Side-chain requirements of a minibinder for a DMP19 family protein

A tryptophan in a loop is the most distinctive residue of the site studied here, which also takes in neighbouring helices rich in acidic and amide side chains. The target is a DMP19 family protein from Flavobacteriaceae, possibly a single domain of it, and the binder is a helical miniprotein of 82 residues.

Target sequence: METVLEMDREDLIVTEIDTYLNEISNYGQEIEKLNSSQRVLLIIENLQREINNGGFKQFYWNSSGDYAMETVDTLKQIGATITAGVVKKANDQFPDGLVPEDRDKRGEVLNLIGEKSSEYWNALDLKFYGPNKETGIWEIDDLPNLLIKFVKANKADFEK

Starting binder sequence: MIRPEDARFLARYRRIIAHYGGRRVLPILAEVIERLPPEDREFYREILAELREIAARGSSPAGTRRVLELYRRALARLEAAQ

A model of the two together, with the target as the first chain:
Amino acid sequence: METVLEMDREDLIVTEIDTYLNEISNYGQEIEKLNSSQRVLLIIENLQREINNGGFKQFYWNSSGDYAMETVDTLKQIGATITAGVVKKANDQFPDGLVPEDRDKRGEVLNLIGEKSSEYWNALDLKFYGPNKETGIWEIDDLPNLLIKFVKANKADFEK
Amino acid sequence: MIRPEDARFLARYRRIIAHYGGRRVLPILAEVIERLPPEDREFYREILAELREIAARGSSPAGTRRVLELYRRALARLEAAQ
Repeated sequence: METVLEMDREDLIVTEIDTYLNEISNYGQEIEKLNSSQRVLLIIENLQREINNGGFKQFYWNSSGDYAMETVDTLKQIGATITAGVVKKANDQFPDGLVPEDRDKRGEVLNLIGEKSSEYWNALDLKFYGPNKETGIWEIDDLPNLLIKFVKANKADFEK
Repeated sequence: MIRPEDARFLARYRRIIAHYGGRRVLPILAEVIERLPPEDREFYREILAELREIAARGSSPAGTRRVLELYRRALARLEAAQ
């Protein structure tokens, strides 16, 4: 009971911070305005948002893709090593595993590799949407819980 | 009553779809809902219908607030069902 209620309130805190950070950073387009801890939260929240709505293809197509390479290290920073591995596999569909930061260049590559990579990305997307149907086990980290811990460990960086 | 694996999914559901337009997750939620006991099924169907409407409208602060309210209702129901 108490643990679930605490988690519910804590989820609201992360969501409110995410909303604020997106407002002040123009939805990640101006992330230089954020301190390092705020950047971690925004990057990982944007990852989840894009995948849950349109998969890795949407993630790369939108501004979140500008930080796709940094996203792997950011996930490792909060202890999300399983998820970091999944994002690395998704990034590796790009030539040499290098996701262009420039939106137009990234879009050109997506147009060239898109059909085959879409099948690979669709399989990775499923890991975010639910547990493996055969095992009942989630194949990504519990990102919301890890972000709550991260915010608590870095409270000063999220105070206004 | 609610199977343990479905309860775990529903508890984690709020974490997955807290972000606007969780379009890719909603069909999976629908599958879980149809496996629930009849009383729980009707409750979560109403939640799902609203989530689909919010997702169709796209991201907005009002949509986020409504999603969070729906999560609170869903969590309270899940705790009562245990």

All structures and outcomes are computed: each verdict rests on how a predicted interface scores, with no assay behind it.

At the start, the binder's first helix runs past the target's Trp138, Asp142 and Glu45, its second meets Asn52 and Tyr129, and its fourth lies against Val4, Leu12 and Thr15. Each trial alters the best design so far, called the parent. Changed residues always belong to the binder, and the residues they contact to the target.

The first trial changes Ala18 to Thr in the first helix, where the alanine only grazes the target's Thr15. The variant ranks level with the parent and is set aside. Threonine makes the same marginal contact, which suggests that this position contributes little.

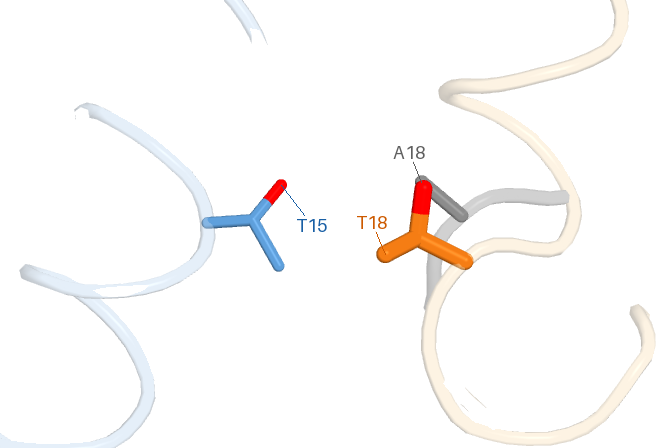
Ala18 to Thr beside the target's Thr15, with the old side chain gray, the new one orange and target residues blue. The close-ups each come from a single predicted structure, whose polar contacts are dashed; the discussion ignores those that don't recur across predictions.

The second trial combines Arg12 to His, Arg23 to Gln and Arg24 to His. Arg12 rests on Trp138 and hydrogen-bonds to the Asp141 backbone, while residues 23 and 24 both make main-chain hydrogen bonds with Asn52. Arg24 also lies along Asn52 to Gly54 and Tyr129, hydrogen-bonds to Gly54 and Tyr129, and forms a salt bridge with Asp125. The design ranks worse and cannot be placed reliably. Shorter side chains may fail to span these contacts, but no single change can be blamed.

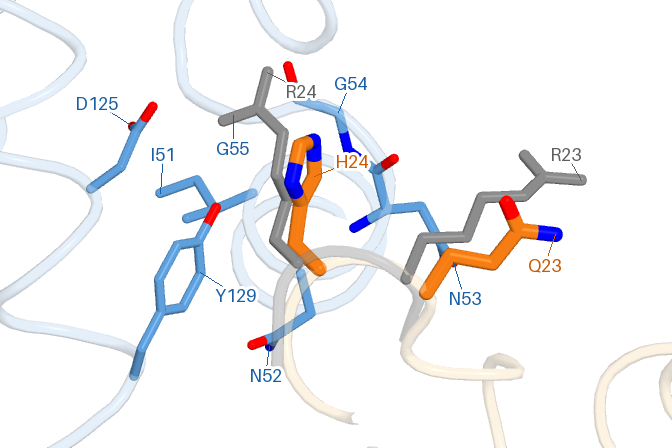
Arg24 to His and Arg23 to Gln, with the target's Asn52, Asp125 and Tyr129.

The third trial changes Arg24 to Glu, reversing the charge that faces Asp125. The modelled interface holds steady, and the parent stays. Glutamate loses the salt bridge and side-chain hydrogen bonds but keeps the main-chain bond and the packing from Asn52 to Gly54 and against Tyr129. Fit therefore seems to matter more here than charge.

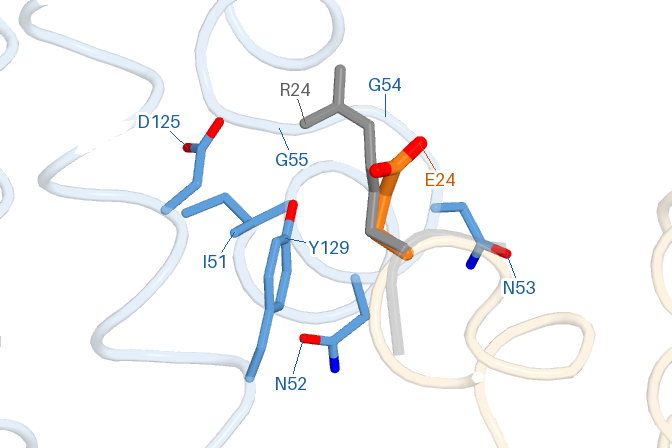
Arg24 to Glu among the target's Asn52, Gly54, Asp125 and Tyr129.

The fourth trial makes three changes: Tyr20 to Phe, Val25 to Leu and Arg72 to Phe. Tyr20 has a backbone hydrogen bond to Asn53, Val25 touches Asn52 and Tyr129, and Arg72 leans on Leu12. The ranking is essentially unchanged, and none is kept. In a shifted pose, Phe20 meets Arg49, Leu25 retains the valine's partners and Phe72 reaches Val4, apparently an even exchange.

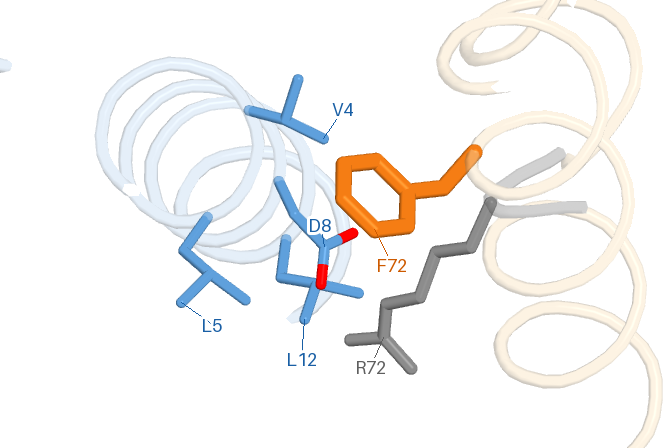
Arg72 to Phe near the target's Val4, Asp8 and Leu12.

In the fifth trial, Leu68 to Asn replaces a fourth-helix residue lying against Leu12 and Thr15. The variant ranks alongside the parent, which is retained. Asparagine stays on Thr15 and hydrogen-bonds to Thr19, perhaps compensating for the lost hydrophobic contact with Leu12.

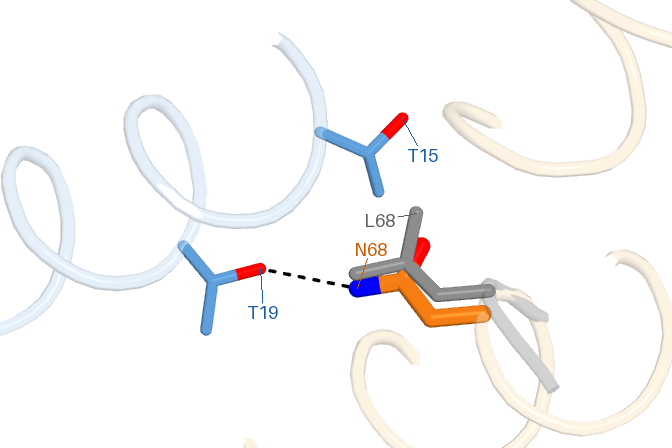
Leu68 to Asn with the target's Thr15 and Thr19, the old binder superposed on the new pose.

The sixth trial joins Arg15 to Lys, Val25 to Ile and Glu79 to Val. Arg15 pairs with Asp142 and touches Pro144, Val25 contacts Asn52 and Tyr129, and Glu79 contacts Val4. There is no appreciable effect, so the parent stands. Lys15 remains on Pro144, pairs with Asp11 instead and hydrogen-bonds to Asn145, while the other two keep their partners. This acidic surface seems to offer a cation alternative salt bridges.

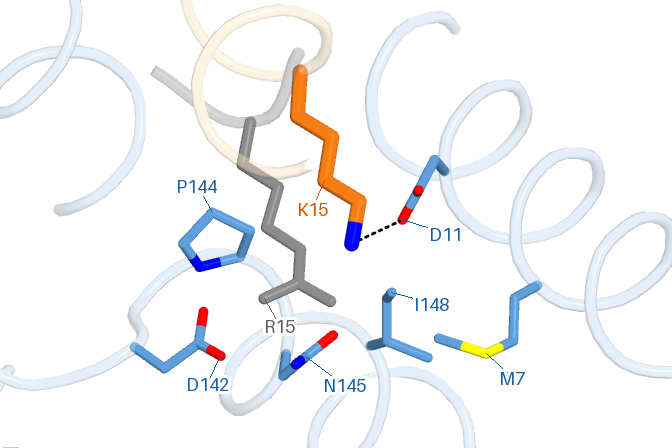
Arg15 to Lys with the target's Asp11, Asp142, Pro144 and Asn145.

The seventh trial changes Gln82 to Arg at the binder's C terminus, which has no consistent contact with the target. The modelled interface improves, and the variant becomes the parent. Arg82 lies against Glu2 and Leu5 and forms a salt bridge with Glu2, despite the like charge of the target's Arg9 nearby. Elsewhere the binder's Arg14 gains a salt bridge with Asp8. These added ion pairs may explain the gain.

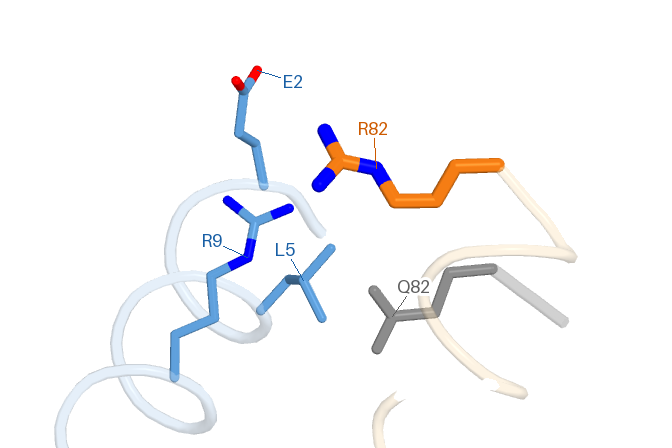
Gln82 to Arg with the target's Glu2, Leu5 and Arg9, the old binder superposed on the new pose.

The eighth trial changes Pro4 to Ala, early in the first helix and out of steady contact with the target. The ranking barely moves, and proline stays. Alanine likewise finds no partner, as expected away from the interface.

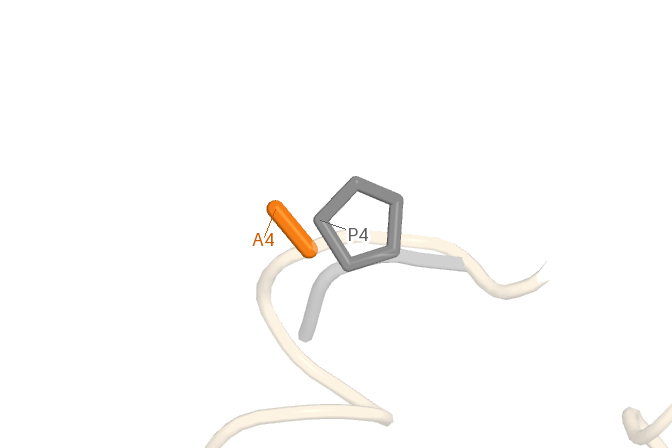
Pro4 to Ala, with no target residue near enough to draw.

The ninth trial brings together Arg12 to Glu, Arg14 to Gln and Leu75 to Gln. In this parent Arg12 touches Trp138 and Asp142 and bonds to the Asp141 backbone, Arg14 pairs with Asp8, and Leu75 lies against Asp8 and Arg9. The design ranks far worse, with no dependable placement. A carboxylate beside Asp141 and Asp142 is plausibly repelled, although the other changes could contribute.

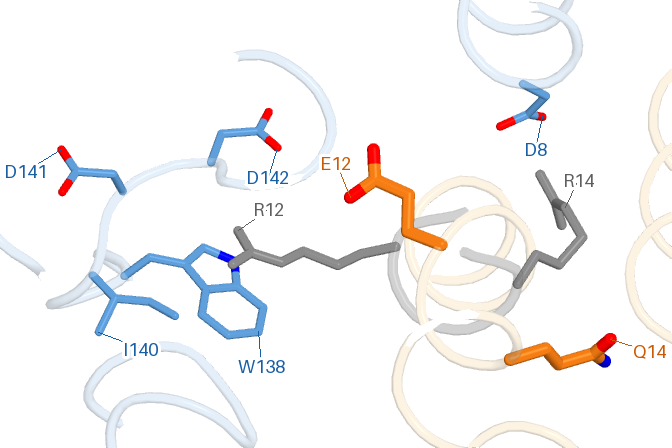
Arg12 to Glu and Arg14 to Gln near the target's Asp8, Trp138 and Asp142, the variant superposed on the earlier pose.

The tenth trial comprises Phe9 to Tyr, Arg24 to Leu and Arg65 to Leu. Phe9 sits against Pro131 and Trp138, Arg24 holds its network between Asn52 and Tyr129, and Arg65 pairs with Glu23. The modelled interface deteriorates sharply, and the change set is discarded. The binder's position becomes uncertain, so contacts cannot show which substitution is responsible.

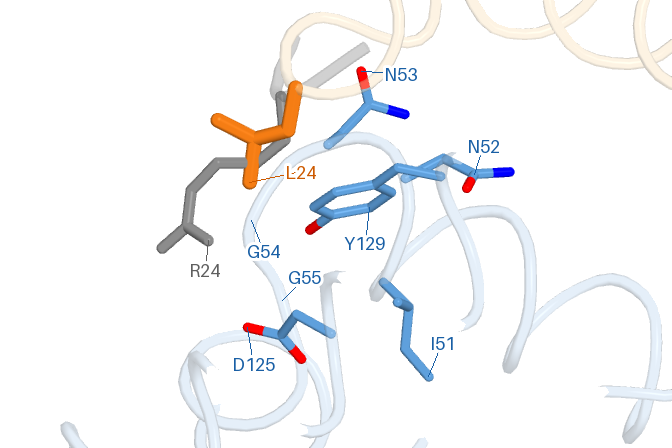
Arg24 to Leu with the target's Asn52, Asp125 and Tyr129.

The eleventh trial changes Ile16 to Leu, a first-helix residue that now only brushes Asn52. The variant ranks no better or worse and is not adopted. Leucine touches Pro144 instead, suggesting room for either shape.

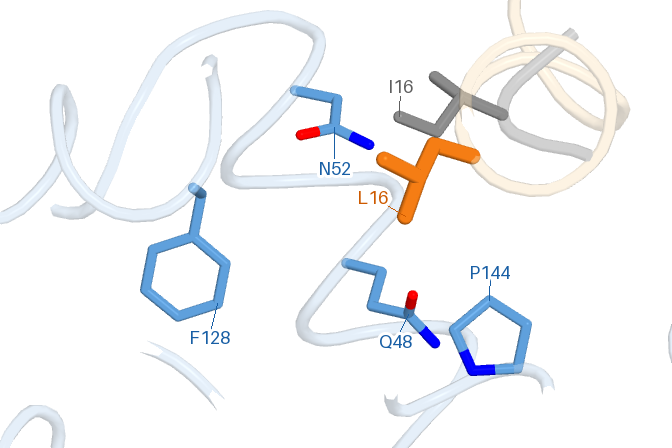
Ile16 to Leu near the target's Gln48, Asn52 and Pro144.

The twelfth trial changes Arg24 to Val, again at the residue linking Asn52, Gly54, Asp125 and Tyr129. It ranks far worse, and the prediction settles on no reliable arrangement. Since glutamate was tolerated, lost charge is an unlikely explanation. Valine, short and branched next to the backbone, probably cannot lie along this surface as the longer chains do, and it is also less suited to a helix.

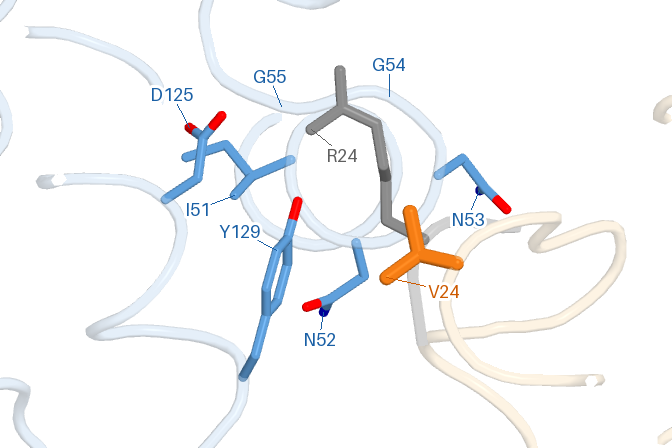
Arg24 to Val with the target's Asn52, Gly54, Asp125 and Tyr129.

The thirteenth trial combines Phe9 to Leu, Arg14 to Leu and Tyr20 to Phe. Their partners in the parent are, respectively, Pro131 and Trp138, Asp8, and Arg49. The modelled interface improves greatly, and all three are carried forward. Leu9 stays on Pro131, Leu14 has no steady partner, and Phe20 settles among Glu45, Gln48, Arg49, Pro144 and Leu147. Without a hydroxyl, the ring may be easier to bury against proline and leucine. Yet Phe20 brought no gain in the fourth trial's combination, so the credit belongs to the set.

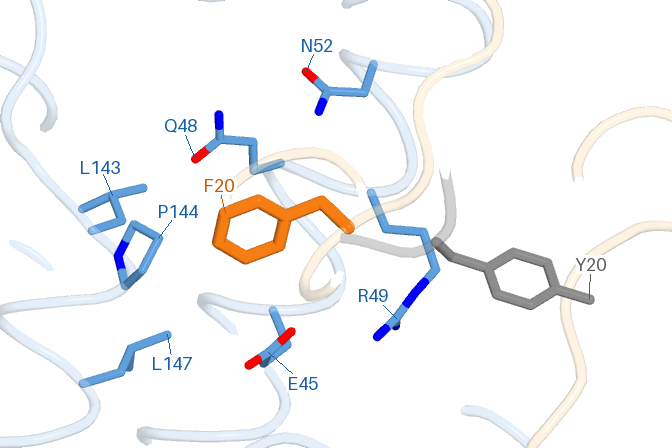
Tyr20 to Phe among the target's Glu45, Gln48, Pro144 and Leu147, the old binder superposed on the new pose.

The fourteenth trial applies Phe20 to Leu, Leu68 to Phe and Tyr71 to Leu. Phe20 fills the pocket just described, Leu68 touches Leu12 and Thr15, and Tyr71 rests on Asp11. The design ranks far below the parent and is dropped. Leu20 no longer reaches Pro144 or Leu147, Leu71 only grazes Asp8, and Phe68 keeps the same partners. Losing either aromatic ring, or both, is a plausible cause.

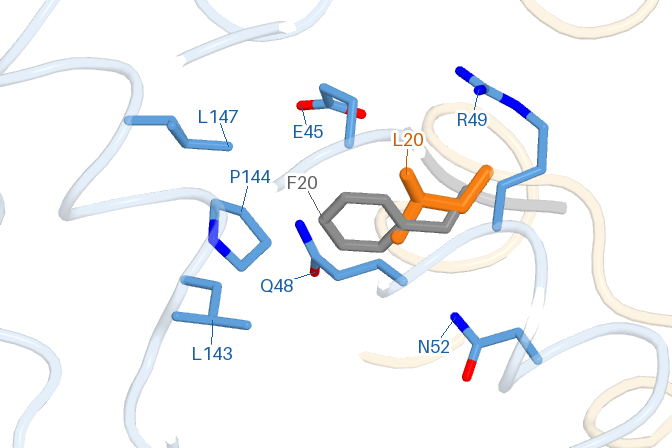
Phe20 to Leu with the target's Glu45, Gln48, Pro144 and Leu147.

The fifteenth trial changes Ile28 to Pro in the second helix, where isoleucine contacts Tyr129. The variant ranks better and takes over as parent. Proline touches the same tyrosine, so the contacts do not explain the gain, though its rigid ring might favorably reshape the helix.

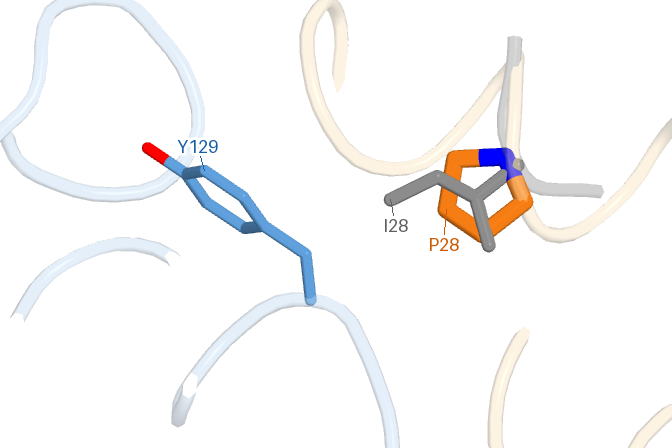
Ile28 to Pro against the target's Tyr129.

The sixteenth trial groups Ile16 to Val, Arg24 to Lys and Tyr71 to Leu. Ile16 now touches Trp138, Arg24 retains its network, and Tyr71 both contacts and hydrogen-bonds to Asp11. The modelled interface deteriorates, leaving the parent in place. Val16 moves to Pro144, Leu71 scarcely reaches Asp11, and Lys24 keeps only the packing and main-chain bond. Glu24 shed the same polar contacts harmlessly in an earlier parent, which points tentatively to the other two changes.

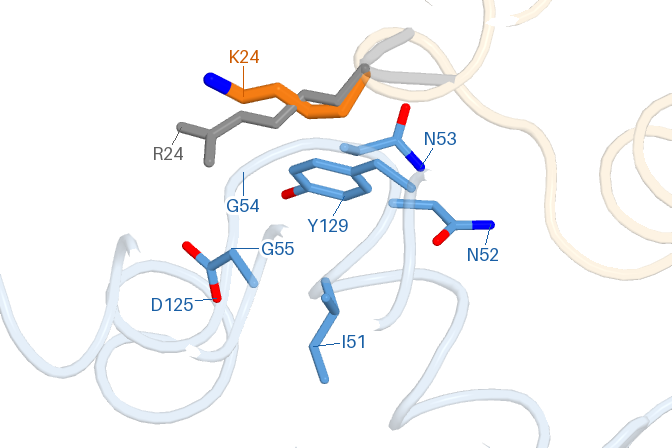
Arg24 to Lys with the target's Asn52, Asp125 and Tyr129.

The seventeenth trial changes Arg72 to His, replacing a residue that now touches Asp8 and forms a salt bridge with it. The two designs rank about equally, and arginine is kept. Histidine hydrogen-bonds to the same aspartate, which appears to be an adequate substitute.

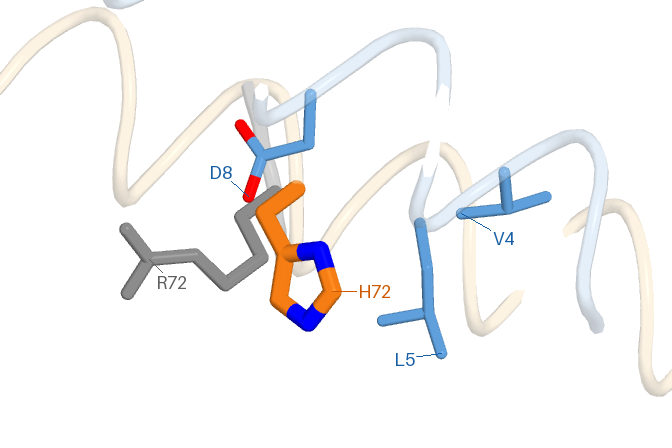
Arg72 to His near the target's Val4, Leu5 and Asp8.

The eighteenth trial combines Phe20 to Lys, Val25 to Thr and Pro28 to His. Phe20 lies among Glu45, Gln48, Pro144 and Leu147, Val25 touches Asn52, and Pro28 touches Tyr129. The result ranks worse and is not retained. Lys20 leaves the pocket, hydrogen-bonding to Thr19 and approaching the like-charged Arg49. Thr25 hardly meets Asn52, while His28 stays on Tyr129 and bonds to its backbone. The vacated pocket is a likely cost, though it is not tested alone.

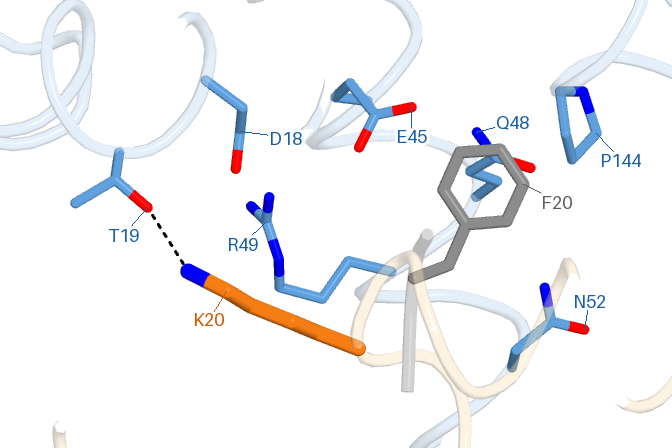
Phe20 to Lys with the target's Thr19, Glu45, Arg49 and Pro144.

The best design overall comes from the fifteenth trial and ranks far better than the start, with a confidently predicted interface. It carries Phe9 to Leu, Arg14 to Leu, Tyr20 to Phe, Ile28 to Pro and Gln82 to Arg, although Arg82 is no longer among its steady contacts.

Final binder sequence: MIRPEDARLLARYLRIIAHFGGRRVLPPLAEVIERLPPEDREFYREILAELREIAARGSSPAGTRRVLELYRRALARLEAAR

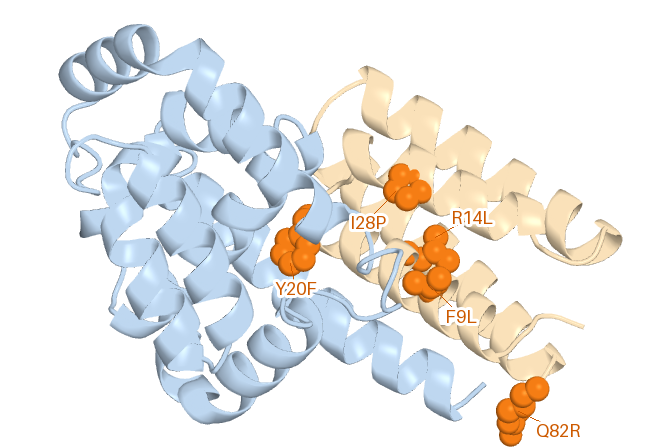
The final complex, with the target pale blue, the binder pale orange and side chains that differ from the start as orange spheres.

For this target, the predictions favor a long, unbranched side chain at binder position 24, lying along the target's Asn52 to Gly54 and Tyr129; arginine and glutamate both serve, whereas valine does not. They favor proline over isoleucine at 28 and, on evidence from combined changes, phenylalanine at 20 against Pro144 and Leu147. The target's Trp138 is covered by the binder's Leu9, Arg12, Tyr13 and Ile16, and its Asp11 is held by the binder's Arg15, His19 and Tyr71. Binder positions 4, 18, 68 and 72 tolerate the single substitutions tried. Besides valine at 24, the changes to avoid are an acid at 12, leucine or lysine at 20 and leucine at 71, with the caution that each of these was tested only alongside others.